# Fitting a minibinder to the helices and strand of a TrmB family regulator

This site poses two chemical problems: covering hydrophobic side chains on the target's helices, and satisfying the backbone hydrogen-bonding groups along an exposed strand. The target is an archaeal TrmB family transcriptional regulator, possibly just one domain of it. The 68-residue binder approaches it with a long helix, a connecting loop and a short strand.

Target sequence: MEINFKKLEKVLAEVLESEAASKIYLTVYRKRGLKSKDIARLTKLHPSTVRNCLYELCRQRVLHRKKNEEAKVGKNPYVYFATPPDTLIKRYIKRLESELDQLARLAGAKIEIRFKEERGC

Starting binder: MEEEKEEEGLTEEEKEKKRIREEIRELLKKVTAKVSKLVRKYNEAMGKDGADIALDEFLEASLTPPDQ

Co-folded model of the target and the binder:
């Protein structure tokens, strides 16, 4: 089984509503953990742009970070890790469901989305 | 003497609620199509057998009044 990262980047750009966020996320995902400097180098984005984007992606729980106990003075002490992409897709769909359900309640209705995951058949 | 109601039996309030429900139904149809397309593209990118997201049971939304 082979992942098509070009197609995945396009899908995640829609989910994350940002092409830069998708590029950063996939770079972290493929490398299984990266420091901010390495992310900037690999994505060719300015370090300040990467730093701001990483803050937002962590706030949204798209990435998460762990403190590097041996970080040098004056450097970002964190290593960033990617939330599984399946989780991002499911969260996005649930957010859409929630927004639609709020609108439906104004009309006296209810919306429900179900995922197929119960059996292994 | 009251006949079985067709269109003429609806009050103005009931007509407005029906119109709103139809508009929401159309919006839901568009969003469902968008979600189905997104999931299909994702599964294709991940090599369908490697993705755990399946929408075979992505159900049509029910416009059922909640108990108030």
């Amino acid at each position: 089984m082979e992942i098509n990262f070009k197609k995945l980047e396009k899908v995640l750009a829609e989910v994350l509503e940002s092409e830069a966020a998708s590029k950063i996320y996939l770079t972290v995902y493929r490398k299984r953990g990266l420091k901010s400097k390495d992310i900037a180098r690999l994505t060719k984005l300015h370090p300040s742009t990467v730093r701001n984007c990483l803050y937002e992606l962590c706030r949204q729980r798209v990435l998460h970070r762990k403190k590097n106990e041996e970080a040098k003075v004056g450097k970002n002490p964190y290593v960033y890790f990617a939330t599984p992409p399946d989780t991002l897709i499911k969260r996005y769909i649930k957010r859409l469901e929630s927004e639609l359900d709020q609108l439906a309640r104004l009309a006296g209705a209810k919306i429900e989305i179900r995922f197929k995951e119960e059996r292994g058949c | 003497m009251e006949e079985e109601k067709e269109e003429e039996g609806l009050t103005e309030e009931e007509k407005e609620k029906k119109r709103i429900r139809e508009e929401i139904r159309e919006l839901l149809k568009k969003v469902t199509a968008k979600v189905s397309k997104l999931v299909r593209k994702y599964n294709e990118a991940m090599g369908k057998d490697g993705a755990d997201i399946a929408l075979d049971e992505f159900l049509e939304a029910s416009l059922t009044p909640p108990d108030q």

All structures here are predictions, and every binding outcome is computed from their interfaces rather than measured. Each variant is compared with the parent sequence, the best design so far. Mutations always refer to the binder.

## The helix and connecting loop

Y42A in the helix with I53F in the loop is predicted to bind more weakly. Binder Tyr42 packs against target Leu8, Val11, Pro85, Asp86 and Ile89 and hydrogen-bonds to Asp86, whereas alanine only grazes Val11 and Ile89. Phe53 keeps target Ile89 but trades Lys90 for Pro85 and Asp86. Losing the tyrosine ring plausibly leaves a gap, although this pair cannot separate the two effects.

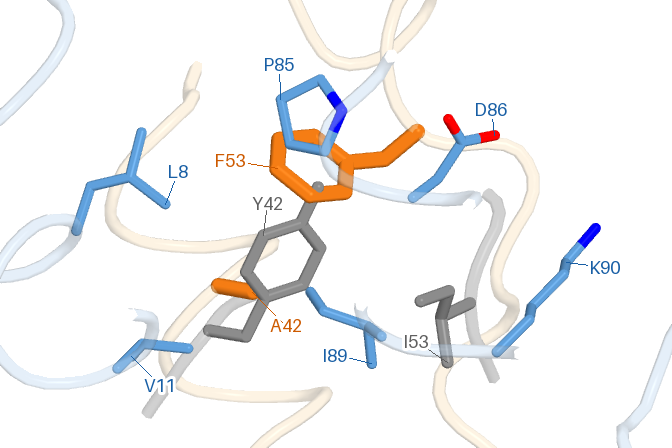
Y42A and I53F near target Leu8, Pro85, Asp86 and Ile89, with old side chains gray, new ones orange and target residues blue. The close-ups each come from a single predicted structure, whose polar contacts are dashed; a bond that most other predictions lack is treated as absent in the text.

With L28M and A45P, both in the helix, computed binding goes down sharply. In the parent, Leu28 touches target Leu100 and Ile111, while Ala45 rests on target Lys7 and Leu8 and forms a backbone hydrogen bond with Asn4. The variant cannot be placed reliably, so its contacts are unknown. Proline, which lacks an amide hydrogen, may disrupt the helix.

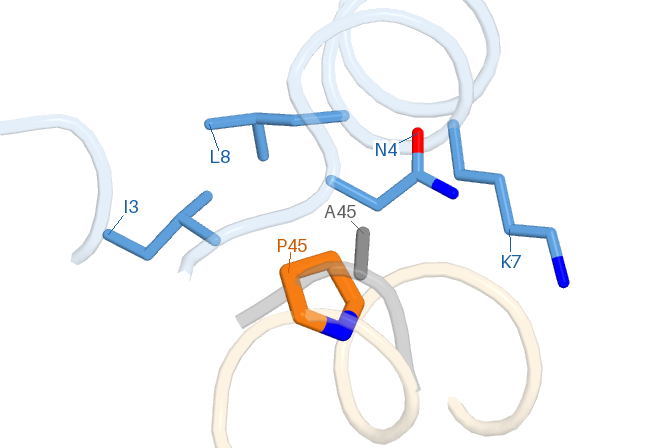
A45P beside target Ile3, Asn4, Lys7 and Leu8.

The loop mutations D56P and E57D are expected to enhance affinity greatly. Asp56 has no stable contact, but Pro56 packs against target Phe115, while shortening Glu57 removes a faint contact with target Arg114. Binder Lys17, Ile20 and Arg21 also gain contacts around target Ala107 and Ala109. Proline may stiffen the loop while offering the aromatic ring a nonpolar partner. Both mutations enter the parent sequence.

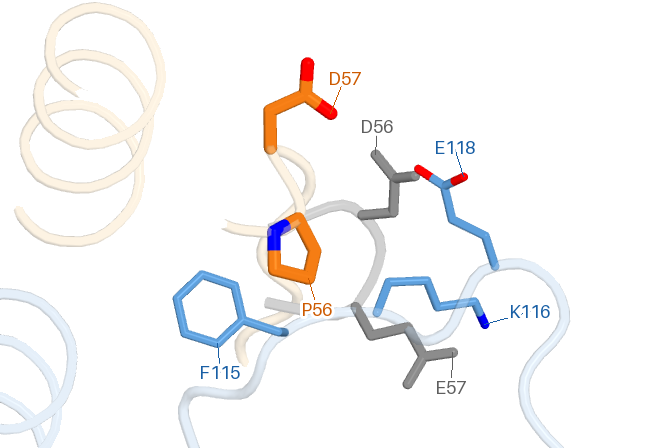
D56P and E57D near target Phe115, Lys116 and Glu118, with the old binder overlaid on the new pose.

## The strand and the patch around target Asp86

For F58N and P66L, which flank the binder's strand, the predicted effect is positive. Asn58 keeps the packing and backbone hydrogen bond that phenylalanine makes with target Lys116. Pro66 only brushes target Gly108, whereas Leu66 forms a backbone hydrogen bond with it and packs along Gly108, Ala109 and Lys110. Restoring an amide hydrogen may extend the strand pairing. Both mutations are carried forward.

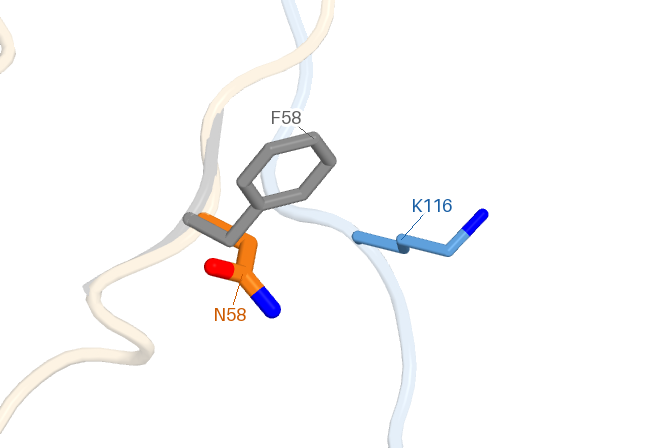
F58N beside target Lys116.

Y42A with the strand mutation S62T underperforms in silico. Alanine again gives up the tyrosine's packing and its hydrogen bond to the backbone of target Asp86. Thr62 preserves serine's backbone bond with target Glu112, so suspicion falls on position 42.

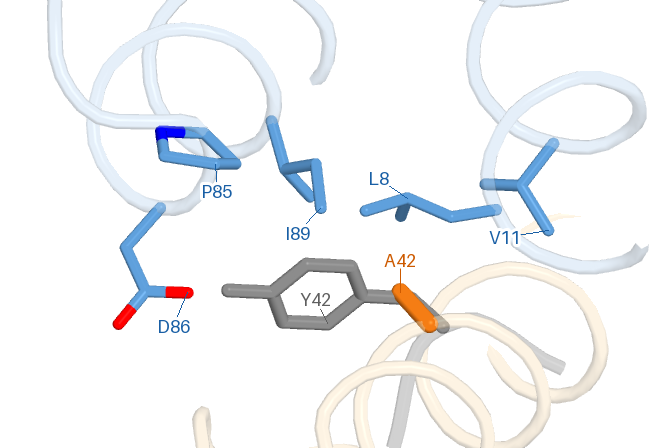
Y42A among target Leu8, Val11, Pro85, Asp86 and Ile89.

Combining I53F and S62T leaves computed binding about the same, and the parent stays. Phe53 adds target Pro84 to isoleucine's contacts with Pro85 and Asp86, and Thr62 still pairs with target Glu112. Both substitutions appear tolerated.

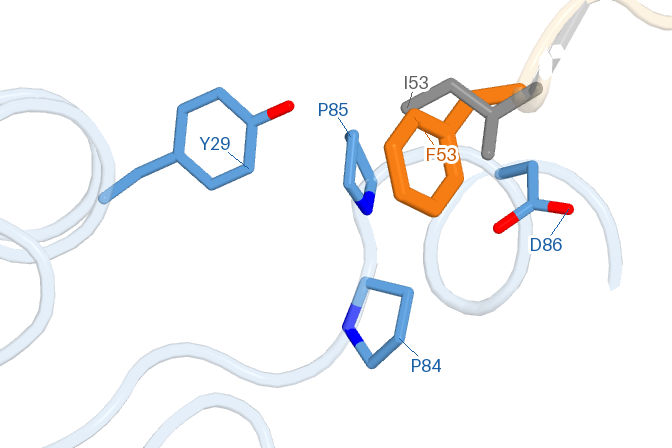
I53F near target Tyr29, Pro84, Pro85 and Asp86.

Y42A and I53F, now on the updated parent, are expected to reduce affinity. Phe53 reaches target Ile89 as well as Pro85 and Asp86, but Ala42 loses the tyrosine's hold on this patch. Since I53F and S62T are neutral together, Y42A is the likely liability whenever it accompanies either.

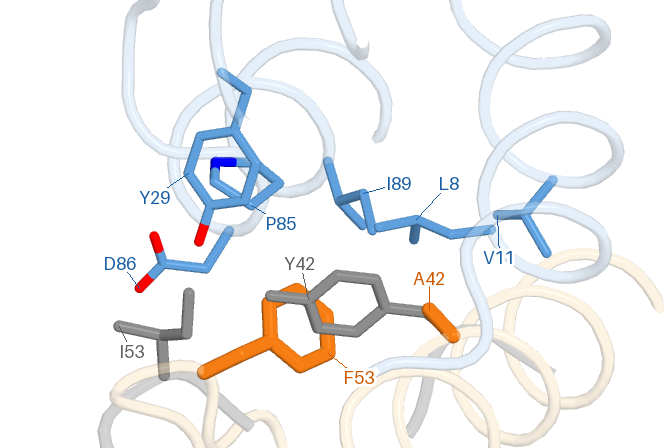
Y42A and I53F around target Leu8, Pro85, Asp86 and Ile89.

## Side chains along the helix, loop and strand

I24L in the helix and E60D in the strand have no appreciable predicted effect, so neither is kept. Leu24 covers target Leu103 and Ala104 just as isoleucine does. The shorter Asp60 loses the salt bridge to target Lys116 but retains the backbone bond with Arg114, suggesting that this charge pair is dispensable.

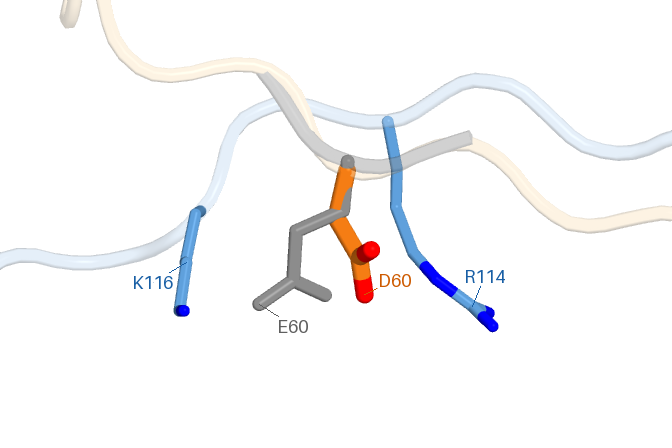
E60D beside target Arg114 and Lys116.

The variant carrying A45L and P56L is predicted to bind much more weakly. Leu45 still touches target Lys7 and Leu8, but alanine's backbone bond with Asn4 disappears, as do salt bridges to target Lys7 and Glu14. Leu56 still meets target Phe115, though without proline's rigidity. Crowding at position 45, a looser loop, or both could be responsible.

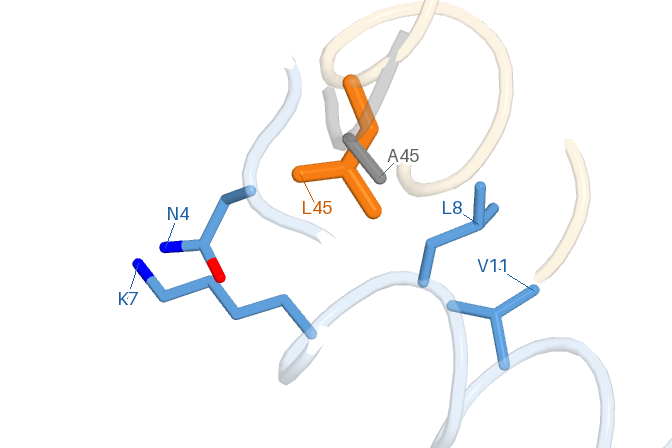
A45L beside target Asn4, Lys7, Leu8 and Val11.

V31I in the helix with I53Y in the loop performs like the parent in silico and is not adopted. Ile31 keeps valine's contact with target Leu100, and Tyr53 adds target Pro84 to Pro85 and Asp86. Position 53 seems to accept aromatic rings without profiting from them.

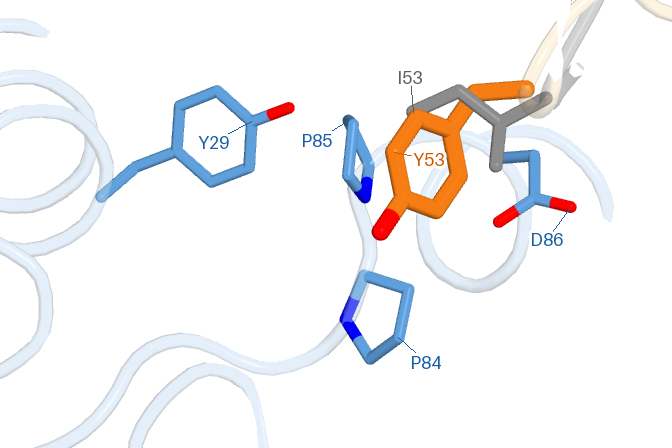
I53Y near target Tyr29, Pro84, Pro85 and Asp86.

Computed binding also holds steady with M46I in the helix and L63Y in the strand, leaving the parent in place. Ile46 keeps target Leu8 but loses methionine's reach to Ile3. Tyr63 lies against target Ala109 and Ile111 as leucine does, so its extra bulk apparently fits.

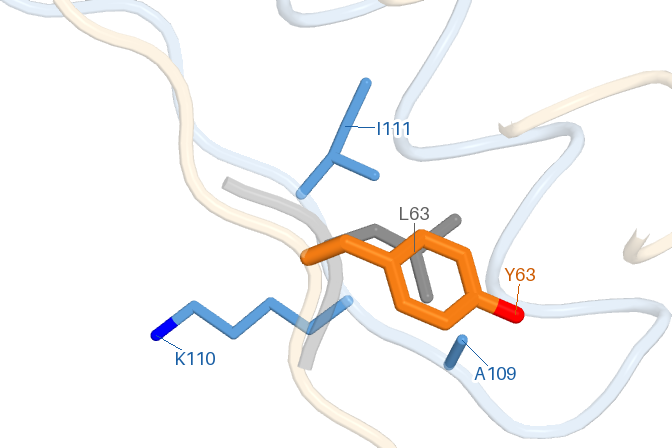
L63Y beside target Ala109, Lys110 and Ile111.

For L38F in the helix and A61L in the strand, the predicted effect is strongly negative. Phe38 retains target Glu14 and Tyr92 but loses leucine's contact with Val11, and binder Lys34 loses its salt bridge to Glu14. Position 61 skims target Glu112 and Ile113 as alanine, and only Glu112 as leucine. Either larger residue may fit poorly, but these modest contact changes do not explain so large a drop.

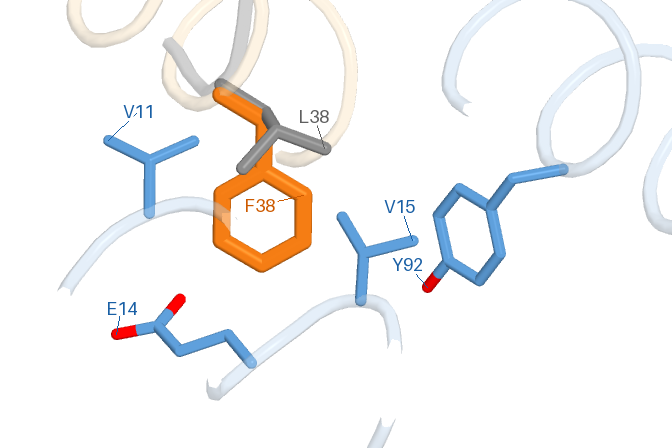
L38F among target Val11, Glu14, Val15 and Tyr92.

## The two ends of the helix contact

R21M in the helix with A61N in the strand is predicted to bind more weakly. Met21 preserves packing on target Ala107 and Ala109 but cannot make arginine's hydrogen bond to the Ala107 backbone. Asn61, like alanine, hardly engages the target, while binder Leu28 loses target Ile111 and Ile113. The missing bond may matter, or position 61 may need to stay small.

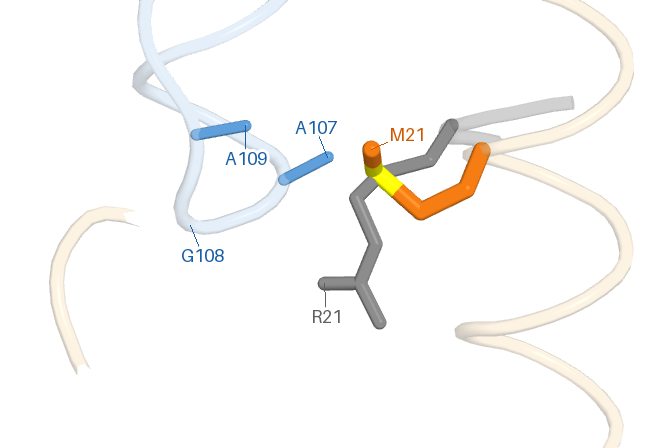
R21M beside target Ala107, Gly108 and Ala109.

Y42T with E60K underperforms in silico. Of the tyrosine's partners, Thr42 keeps only target Ile89. Lys60 retains the backbone bond with target Arg114 but loses both packing and the salt bridge with Lys116, now a like charge. Shrinking position 42 again seems costly, and repulsion may contribute.

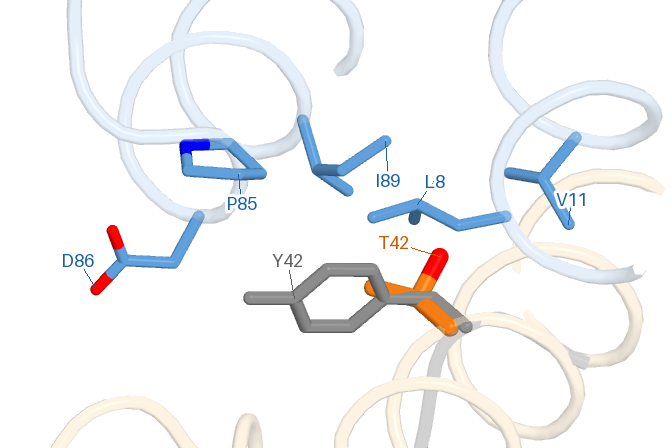
Y42T among target Leu8, Val11, Pro85, Asp86 and Ile89.

I24A with P56Y is expected to reduce affinity substantially. Ala24 keeps target Leu103 but no longer reaches Ala104, and Tyr56 makes only glancing contact with target Phe115, where proline packs. Both replacements of Pro56 thus accompany large predicted losses, hinting that its shape matters, though neither is tested alone.

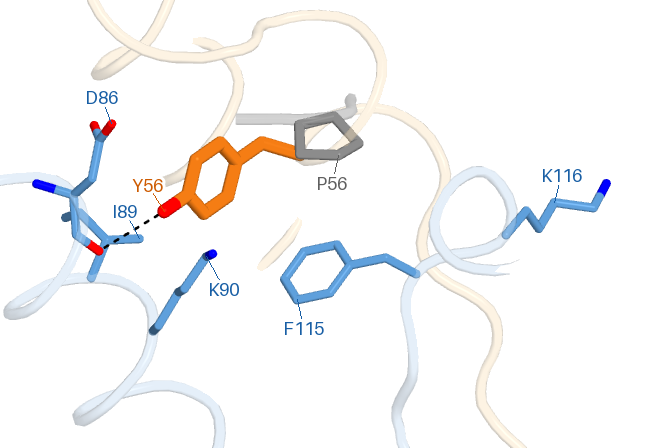
P56Y near target Asp86, Ile89, Lys90, Phe115 and Lys116.

With V31I and M46P, computed binding goes down. Ile31 still touches target Leu100, but Pro46 only skims target Ile3, Leu8 and their neighbors, losing methionine's packing. The adjacent binder Ala45 also loses its backbone bond with target Asn4. Because V31I appears tolerated earlier, proline distorting the helix end is the likelier cause.

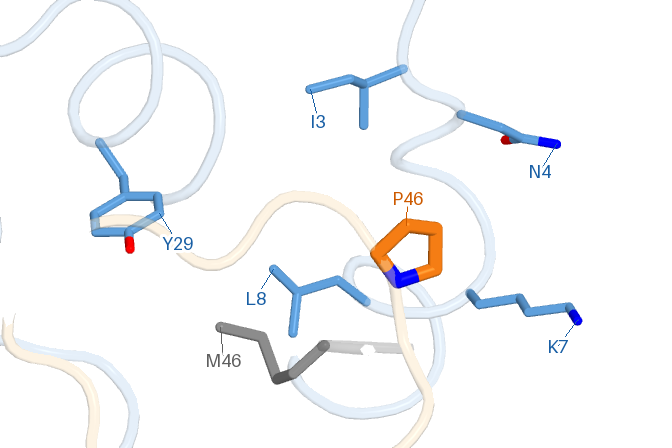
M46P near target Ile3, Asn4, Lys7, Leu8 and Tyr29.

## The whole interface

The best design carries D56P, E57D, F58N and P66L. It has a confidently modelled interface and is predicted to bind much more tightly than the starting binder.

Final binder: MEEEKEEEGLTEEEKEKKRIREEIRELLKKVTAKVSKLVRKYNEAMGKDGADIALPDNLEASLTPLDQ

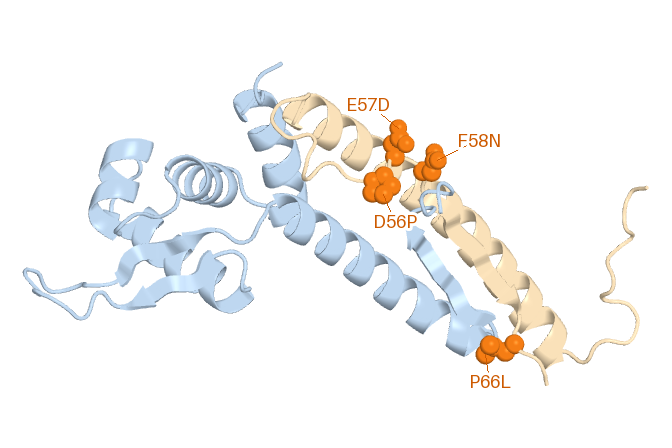
The final complex, with the target pale blue, the binder pale orange and side chains that differ from the start as orange spheres.

The predictions favor a binder helix that presents aliphatic side chains at positions 24, 27, 28, 31, 35 and 38 to the target's nonpolar surface, including Val11, Ile93, Leu100 and Leu103. The best-supported preference is for binder Tyr42, whose ring covers target Leu8, Pro85 and Ile89 while the residue hydrogen-bonds to Asp86.

More tentatively, since the mutations come in pairs, they favor Pro56 against target Phe115, Arg21 bonding to the target Ala107 backbone, and small residues at binder positions 45 and 61. The binder's backbone from 58 to 66 should pair with target Lys116 through Gly108, helped by a non-proline residue such as leucine at 66.

Binder positions 31, 53, 62 and 63 tolerate the substitutions tried. The models argue for avoiding a small residue at 42, proline at 45 or 46, replacement of Pro56, and possibly extra bulk at 38, 45 or 61.